Engineer: How does a small helical binder cover a surface where aromatic and aliphatic side chains lie between charged loops? The target is a pectinesterase inhibitor domain-containing protein from Lamiales, and the minibinder has 66 residues.

Target sequence: MGIFRRLPLYITLAAVVFTFLPSPPFPSAAAAADGKLNLATQVCKNTPNPNFCRAVVFSDPRAADADRVVLAYIVFGQTYVNTTSTQTYIASKIKSIEASGGGESGELKGLRKCRAYYEEANRTLIHDMLQNLDSESYYGFDKASVNVEDQARACRKDLGGASPMTEKNDDLIELAKICYAVSLLFPYGG

Starting binder: MERMLFILQKLLSLEGVEVTPEQRQKLREAFEEAKRELGPEGAFKAFIRLLNSPEYYEAVKEFLKE

Backbone model:
């Protein structure tokens, strides 16, 4: 079978990485479709904002029947995608302010700090969470989740609450709390 | 590699798609190609984005038909 395929999966994989797809808005009202006892519902009960958790988690139709490993891929993955979308926004905003001939501003200084915080959050999600999940090293997801939350809180503190970064920071804080609740499914690596 | 294939197959099963051994081998070959093009970490990041993408299901189903 030497015939090339119409759209090879590796080209699809490369296109997704290269395009930095924006994070979709969180749908509301989808949670009513799942009234069964499941692991995702249990996780959301252990978050400080269960309505937000249900809206995020059950936006993925696979969540209802997910075991702890699949659920972690879904939640950590959603958080990673959201983080990359915010990194793209931060980079674009910094470039826009610099292009306007701006002098040193508090907003620009805060955004540069936020760029570093979100780089750390992204590194934590990939290296301490998703890669460890993939290697079946189920240790430290709780501490990693807290680290991601701390980066978003640091950005919020340093930037001073301007839209849309306020909403982006608040979203990552809440996503990190869902990651933490998922981490409780992996005591002592499993 | 086998872990990513297992997770992908498990997610397809949750969507009602069964993967034959021949289709699993096709997926393995595609992922090996992604690793050559993007490096191991780049392929992993692409895998995570694909799993959380609305286009994922259709792209994988279409690939498996060939």
């Amino acid at each position: 079978m030497g015939i090339f395929r119409r759209l090879p999966l590796y080209i699809t994989l490369a296109a997704v990485v290269f395009t930095f797809l924006p994070s979709p808005p969180f749908p509301s009202a989808a949670a009513a479709a799942d009234g069964k006892l499941n692991l995702a519902t249990q996780v959301c009960k252990n978050t400080p904002n269960p309505n937000f958790c249900r809206a995020v988690v059950f936006s993925d139709p696979r969540a209802a029947d997910a075991d702890r490993v699949v659920l972690a891929y879904i939640v950590f993955g959603q958080t990673y995608v959201n983080t990359t979308s915010t990194q793209t926004y931060i980079a674009s905003k910094i470039k826009s302010i610099e292009a306007s001939g701006g002098g040193e501003s508090g907003e620009l200084k805060g955004l540069r700090k936020c760029r570093a915080y979100y780089e750390e959050a992204n590194r934590t999600l990939i290296h301490d969470m998703l890669q460890n999940l993939d290697s079946e090293s189920y240790y430290g997801f709780d501490k990693a989740s807290v680290n991601v939350e701390d980066q978003a809180r640091a950005c919020r503190k340093d930037l001073g609450g301007a839209s849309p970064m306020t909403e982006k920071n608040d979203d990552l804080i809440e996503l990190a709390k869902i990651c933490y609740a998922v981490s409780l499914l992996f005591p002592y690596g499993g | 590699m086998e872990r990513m294939l297992f997770i992908l197959q498990k997610l397809l099963s949750l969507e009602g798609v069964e993967v034959t051994p021949e289709q699993r081998q096709k997926l393995r070959e595609a992922f090996e190609e992604a690793k050559r093009e993007l490096g191991p970490e780049g392929a992993f990041k692409a895998f995570i984005r694909l799993l959380n993408s609305p286009e994922y299901y259709e792209a994988v189903k279409e690939f498996l038909k060939e």

Analyst: It has to bury the nonpolar groups while accommodating the charges around them. Every structure and binding outcome we discuss is a computational prediction, not a measurement. Each round edits the baseline, meaning the best binder so far.

Engineer: Does the Arg49 to Glu variant bind more tightly than the starting design?

Analyst: No, it is predicted to bind about as tightly, so Arg49 stays. From helix 3, arginine hydrogen-bonds to target Thr84 and the backbones of Val16 and Leu21. Glutamate instead forms a salt bridge with target Arg6 in a shifted pose, which may offset those losses.

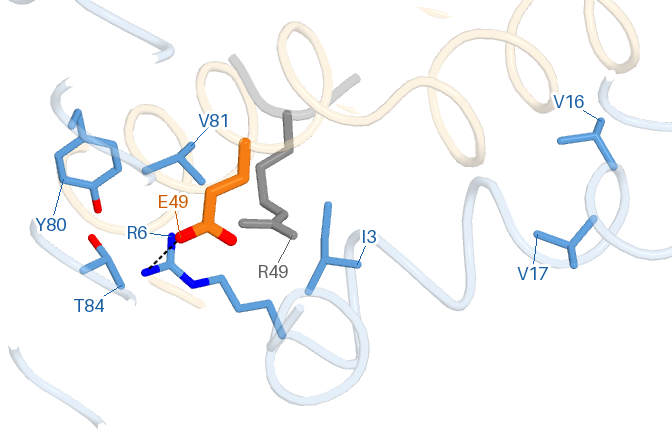
Arg49 to Glu near target Arg6, Val16 and Thr84, with the old side chain gray, the new one orange and target residues blue. The close-ups each come from a single predicted structure, whose polar contacts are dashed; a bond that most other predictions lack is treated as absent in the text.

Engineer: How would Ile7 to Ser change engagement with the target?

Analyst: It weakens predicted engagement, and Ile7 remains. Both side chains reach from helix 1 to target Tyr73, but small, polar serine probably covers the ring less well.

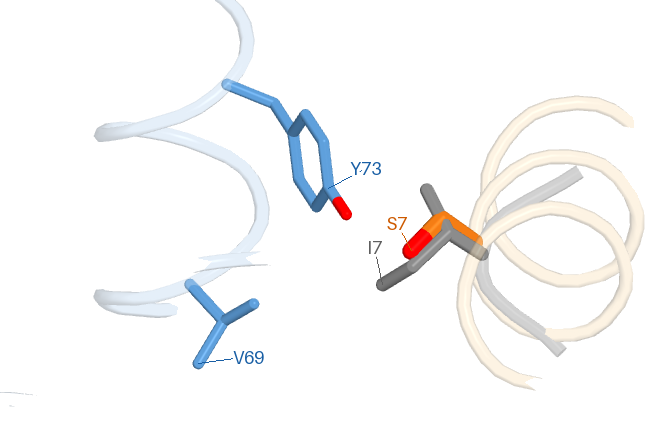
Ile7 to Ser beside target Val69 and Tyr73.

Engineer: Consider Leu51 to Ile. Does it raise, lower or preserve binding?

Analyst: It raises predicted binding and becomes the baseline. This helix 3 residue keeps its backbone hydrogen bond to target Arg62 and now also meets Tyr73, so branching nearer the backbone may fit that ring better. As the pose shifts, binder Arg3 gains a hydrogen bond to the backbone of target Leu133.

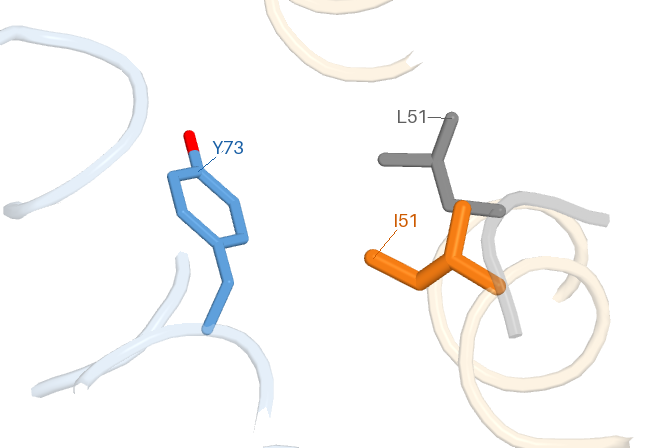
Leu51 to Ile beside target Tyr73.

Engineer: Does combining Ile7 to Trp with Ala30 to Gly give tighter binding?

Analyst: No, modelled binding is far weaker, and neither is kept. Tryptophan reaches target Val69 and Val70 as well as Tyr73, but the binder moves and its Arg3 loses hydrogen bonds to target Leu133 and Tyr138. Gly30 only grazes target Leu9 and Tyr10, where alanine has no stable contact. The bulky ring may displace helix 1, or glycine may loosen helix 2; this round cannot separate them.

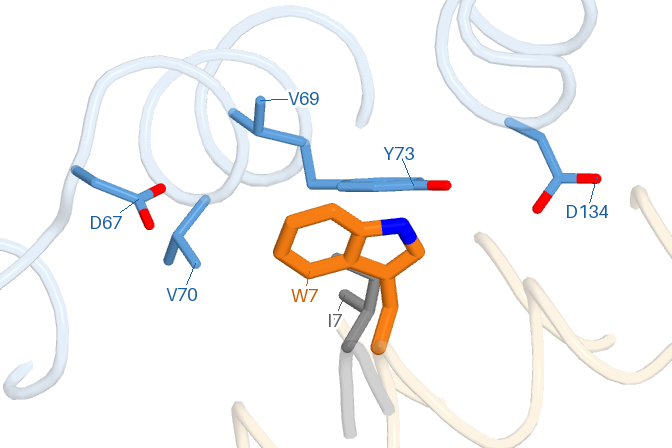
Ile7 to Trp among target Val69, Val70 and Tyr73.

Engineer: What would Asn52 to Glu do to engagement?

Analyst: It is expected to weaken it, so Asn52 stays. Asparagine, on helix 3, rests against target Gly77. Glutamate adds contact with target Val81 but brings a negative charge near Asp60, and repulsion plausibly outweighs the gain.

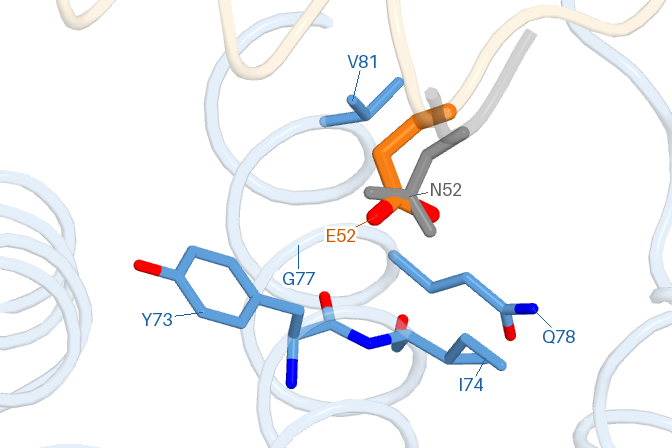
Asn52 to Glu near target Gly77 and Val81.

Engineer: Take Ile51 to Gln with Asn52 to Ile. Does binding rise, fall or hold?

Analyst: Predicted binding falls sharply, and the baseline stands. The original pair contacts target Arg62, Tyr73 and Gly77. The variant cannot be placed reliably on the target, so its contacts are unknown and neither edit can be singled out.

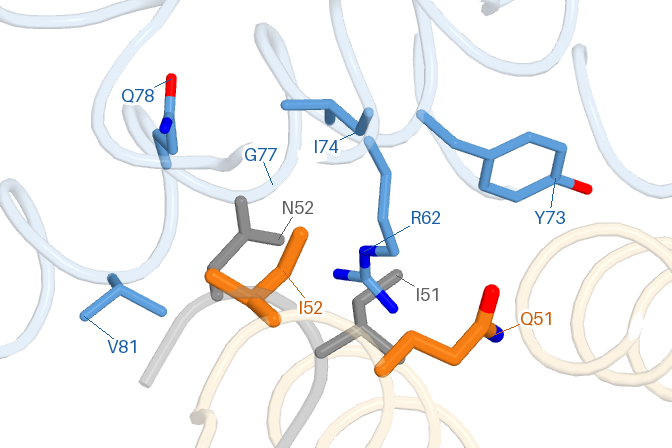
Ile51 to Gln and Asn52 to Ile, with target Arg62, Tyr73 and Gly77.

Engineer: Does the Asn52 to Ser variant bind more tightly than the baseline?

Analyst: No, about as tightly in the prediction, so it is not adopted. The pose shifts, yet serine still lies against target Gly77. A small neutral side chain appears sufficient there.

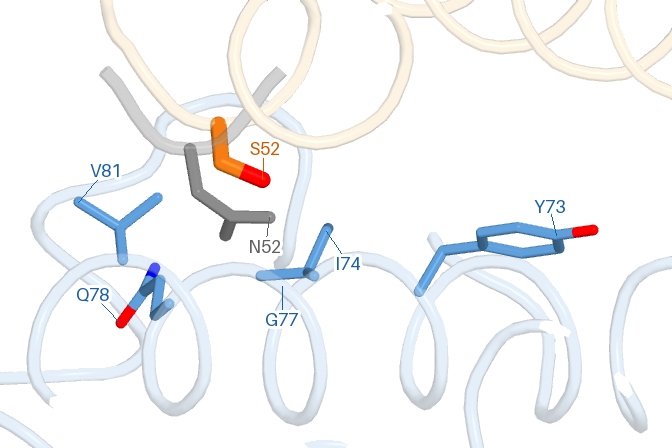
Asn52 to Ser near target Gly77 and Gln78.

Engineer: How would Leu11 to Glu affect engagement?

Analyst: It greatly weakens computed engagement, so Leu11 stays. Leucine on helix 1 lies along target Arg62. Glutamate forms a salt bridge with that arginine but also approaches the like charge of target Asp60. The pose moves, and binder Lys10 loses both its salt bridge to target Asp67 and its contact with Val70. The new ion pair apparently cannot pay for the disruption around it.

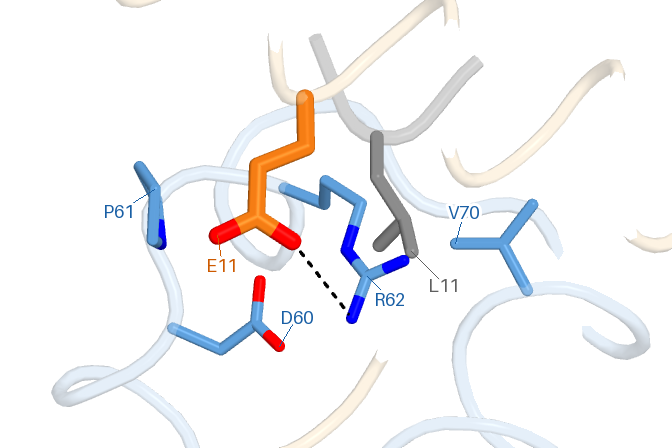
Leu11 to Glu near target Asp60, Arg62 and Val70.

Engineer: Consider Ala43 to Phe. Does it raise, lower or preserve binding?

Analyst: It raises modelled binding and joins the baseline. Neither residue at this helix 3 position touches the target consistently. The pose shifts, but the contacts do not explain the gain.

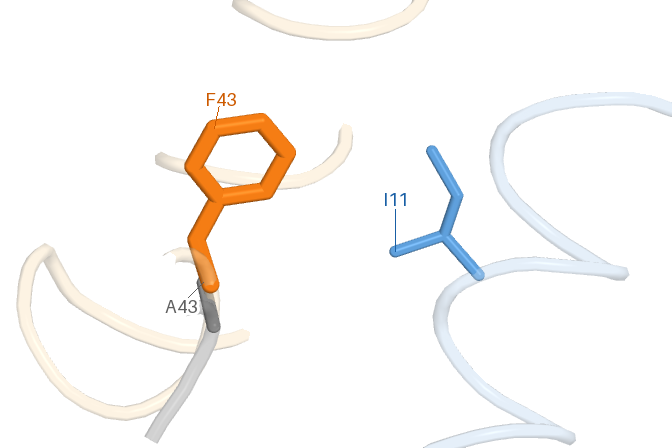
Ala43 to Phe, with target Ile11.

Engineer: Is the Phe44 to Leu variant a tighter binder?

Analyst: No, it is predicted to bind less tightly, and Phe44 remains. The ring spans target Leu130, Gln131 and Asp134 from helix 3. Leucine no longer reaches Asp134, and binder Arg3 loses its bonds to target Leu133 and Glu136. The broad ring may steady that neighboring polar network.

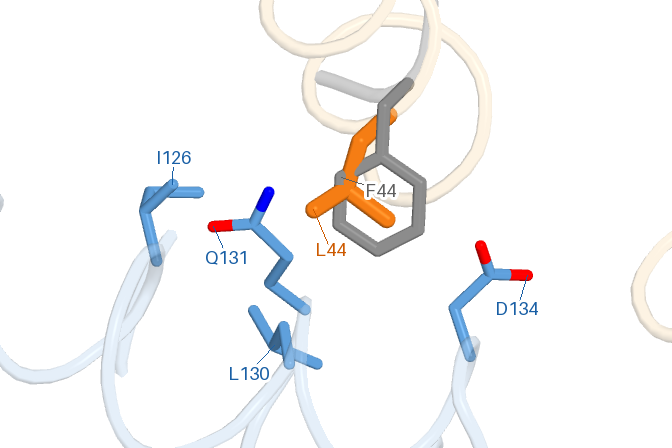
Phe44 to Leu beside target Leu130, Gln131 and Asp134.

Engineer: How would Phe44 to Thr change engagement?

Analyst: It weakens predicted engagement severely and is dropped. Threonine also retains target Leu130 and Gln131 while losing Asp134, and binder Leu14 and Asn52 let go of target Asp65 and Gly77. Being smaller and more polar than leucine, it probably replaces even less of the ring's surface.

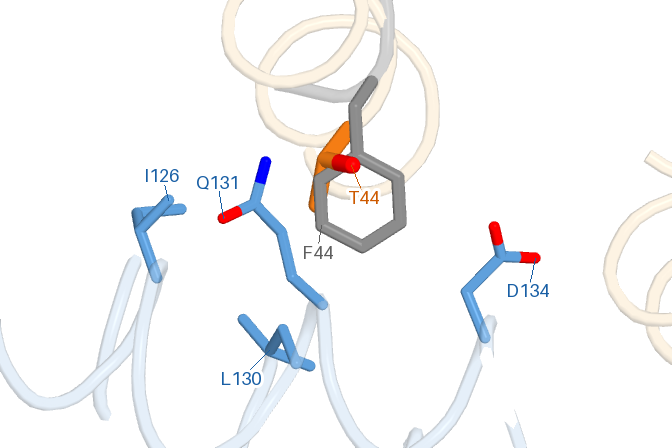
Phe44 to Thr beside target Leu130, Gln131 and Asp134.

Engineer: Take Glu62 to Lys. Does binding rise, fall or hold?

Analyst: Computed binding holds, and the baseline is unchanged. Neither side chain on helix 4 has a lasting target contact, which likely explains why reversing the charge matters little.

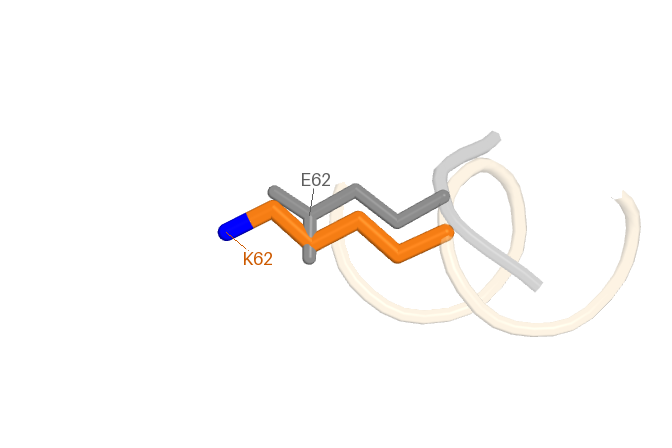
Glu62 to Lys, with no target residue close enough to draw.

Engineer: Does Ala30 to Leu with Asn52 to Ile tighten binding?

Analyst: No, expected binding is about the same, and neither is retained. Leu30 gains contact with target Leu9, while Ile52 extends beyond target Gly77 to Ile74, Gln78 and Val81. However, binder Ile51 loses target Tyr73, perhaps cancelling the benefit.

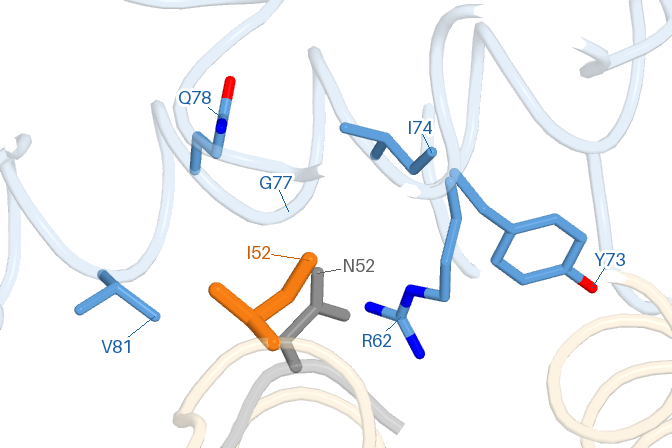
Asn52 to Ile among target Ile74, Gly77, Gln78 and Val81.

Engineer: What would Tyr56 to Leu do to engagement?

Analyst: It leaves modelled engagement about level, so Tyr56 stays. Leucine on helix 4 meets target Val16, whereas tyrosine has no steady partner in this baseline. That added contact seems to contribute little.

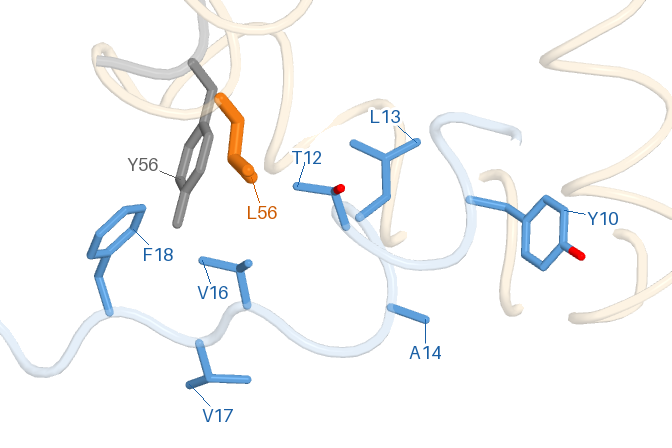
Tyr56 to Leu near target Leu13, Val16 and Val17.

Engineer: Consider Ile51 to Gln alone. Does it raise, lower or preserve binding?

Analyst: It lowers predicted binding greatly, and Ile51 stays. The backbone hydrogen bond to target Arg62 survives, but contact with Tyr73 disappears, suggesting that nonpolar packing is what this side chain supplies. This edit could also account for the earlier loss when paired with Asn52 to Ile.

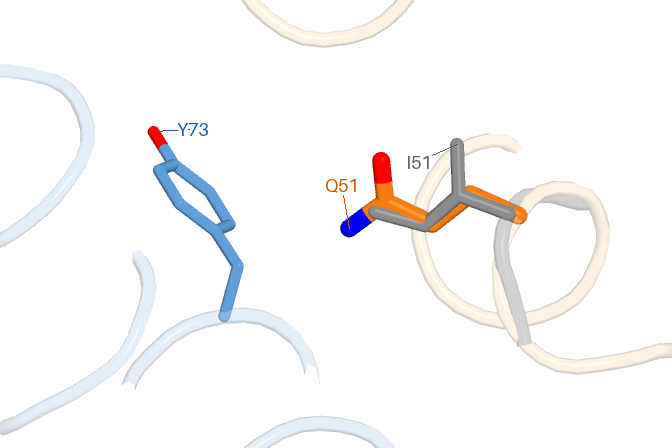
Ile51 to Gln beside target Tyr73.

Engineer: Does the variant with Ser53 to Ile and Tyr57 to Phe bind more tightly?

Analyst: Yes, it is predicted to, and both edits enter the baseline. In the loop after helix 3, isoleucine reaches target Val81, where serine makes no stable contact. On helix 4, Tyr57 rests against target Arg62, which phenylalanine only brushes. The new hydrophobic contact is a plausible cause, but neither edit is tested alone.

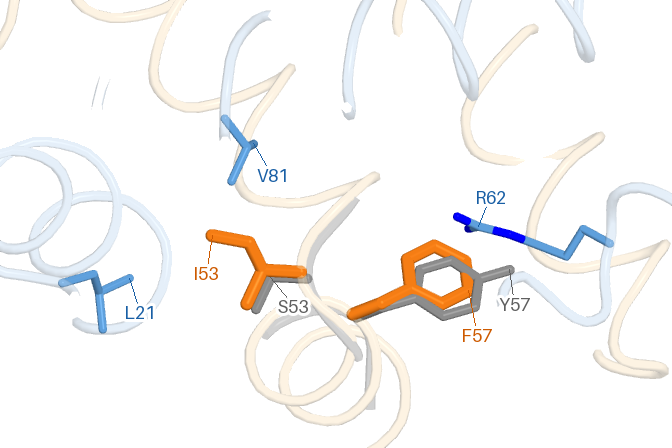
Ser53 to Ile and Tyr57 to Phe, with target Leu21, Arg62 and Val81.

Engineer: How would Arg49 to Glu change engagement on this baseline?

Analyst: Predicted engagement is essentially unchanged, so arginine remains. Its hydrogen bond to target Thr84 gives way to glancing contacts with Tyr80 and Val81, suggesting that the bond is dispensable.

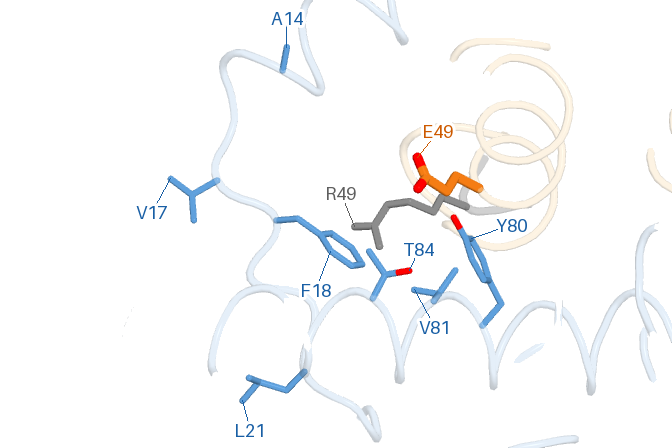
Arg49 to Glu near target Tyr80, Val81 and Thr84.

Engineer: Take Arg49 to Met with Ile53 to Thr. Does binding rise, fall or hold?

Analyst: It holds in the prediction, and the baseline stands. Methionine trades the bond to target Thr84 for packing against Tyr80 and Val81, while Thr53 scarcely reaches that valine. One position may be taking over the nonpolar coverage that the other gives up.

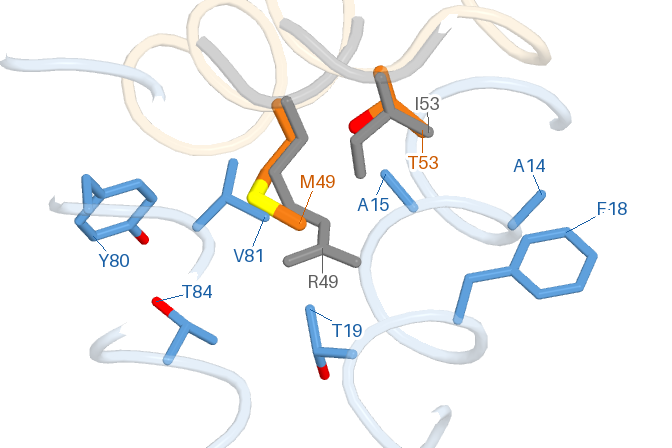
Arg49 to Met and Ile53 to Thr near target Tyr80, Val81 and Thr84.

Engineer: Which design ranks best overall?

Analyst: The one carrying Ala43 to Phe, Leu51 to Ile, Ser53 to Ile and Tyr57 to Phe. Its predicted binding is far better than the starting design's, and its interface is modelled with confidence.

Final binder: MERMLFILQKLLSLEGVEVTPEQRQKLREAFEEAKRELGPEGFFKAFIRLINIPEYFEAVKEFLKE

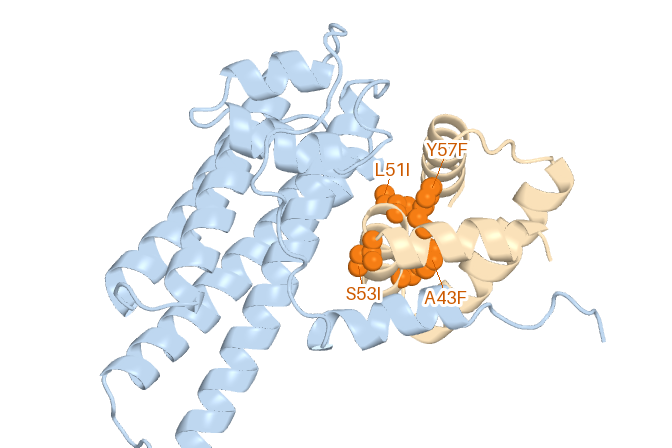
The final complex, with the target pale blue, the binder pale orange and side chains that differ from the start as orange spheres.

Engineer: What does this target want from a binder?

Analyst: The predictions favor a hydrophobic center: branched aliphatic side chains at binder positions 7, 48 and 51 around target Tyr73, and an aromatic ring at 44 across target Leu130, Gln131 and Asp134. They also favor binder Ile53, beside target Val81, together with Phe57, and Phe43 for reasons the contacts leave open.

At the edges, the favored models pair binder Arg3, Lys10 and Glu15 with target Glu136, Asp67 and Arg62, respectively, while binder Leu11 lies along that arginine. Binder positions 49, 56 and 62 tolerate the substitutions tried, and 52 accepts serine. The predictions argue against polar replacements at 7, 44 and 51, a smaller side chain at 44, and negative charge at 11 or 52, near target Asp60.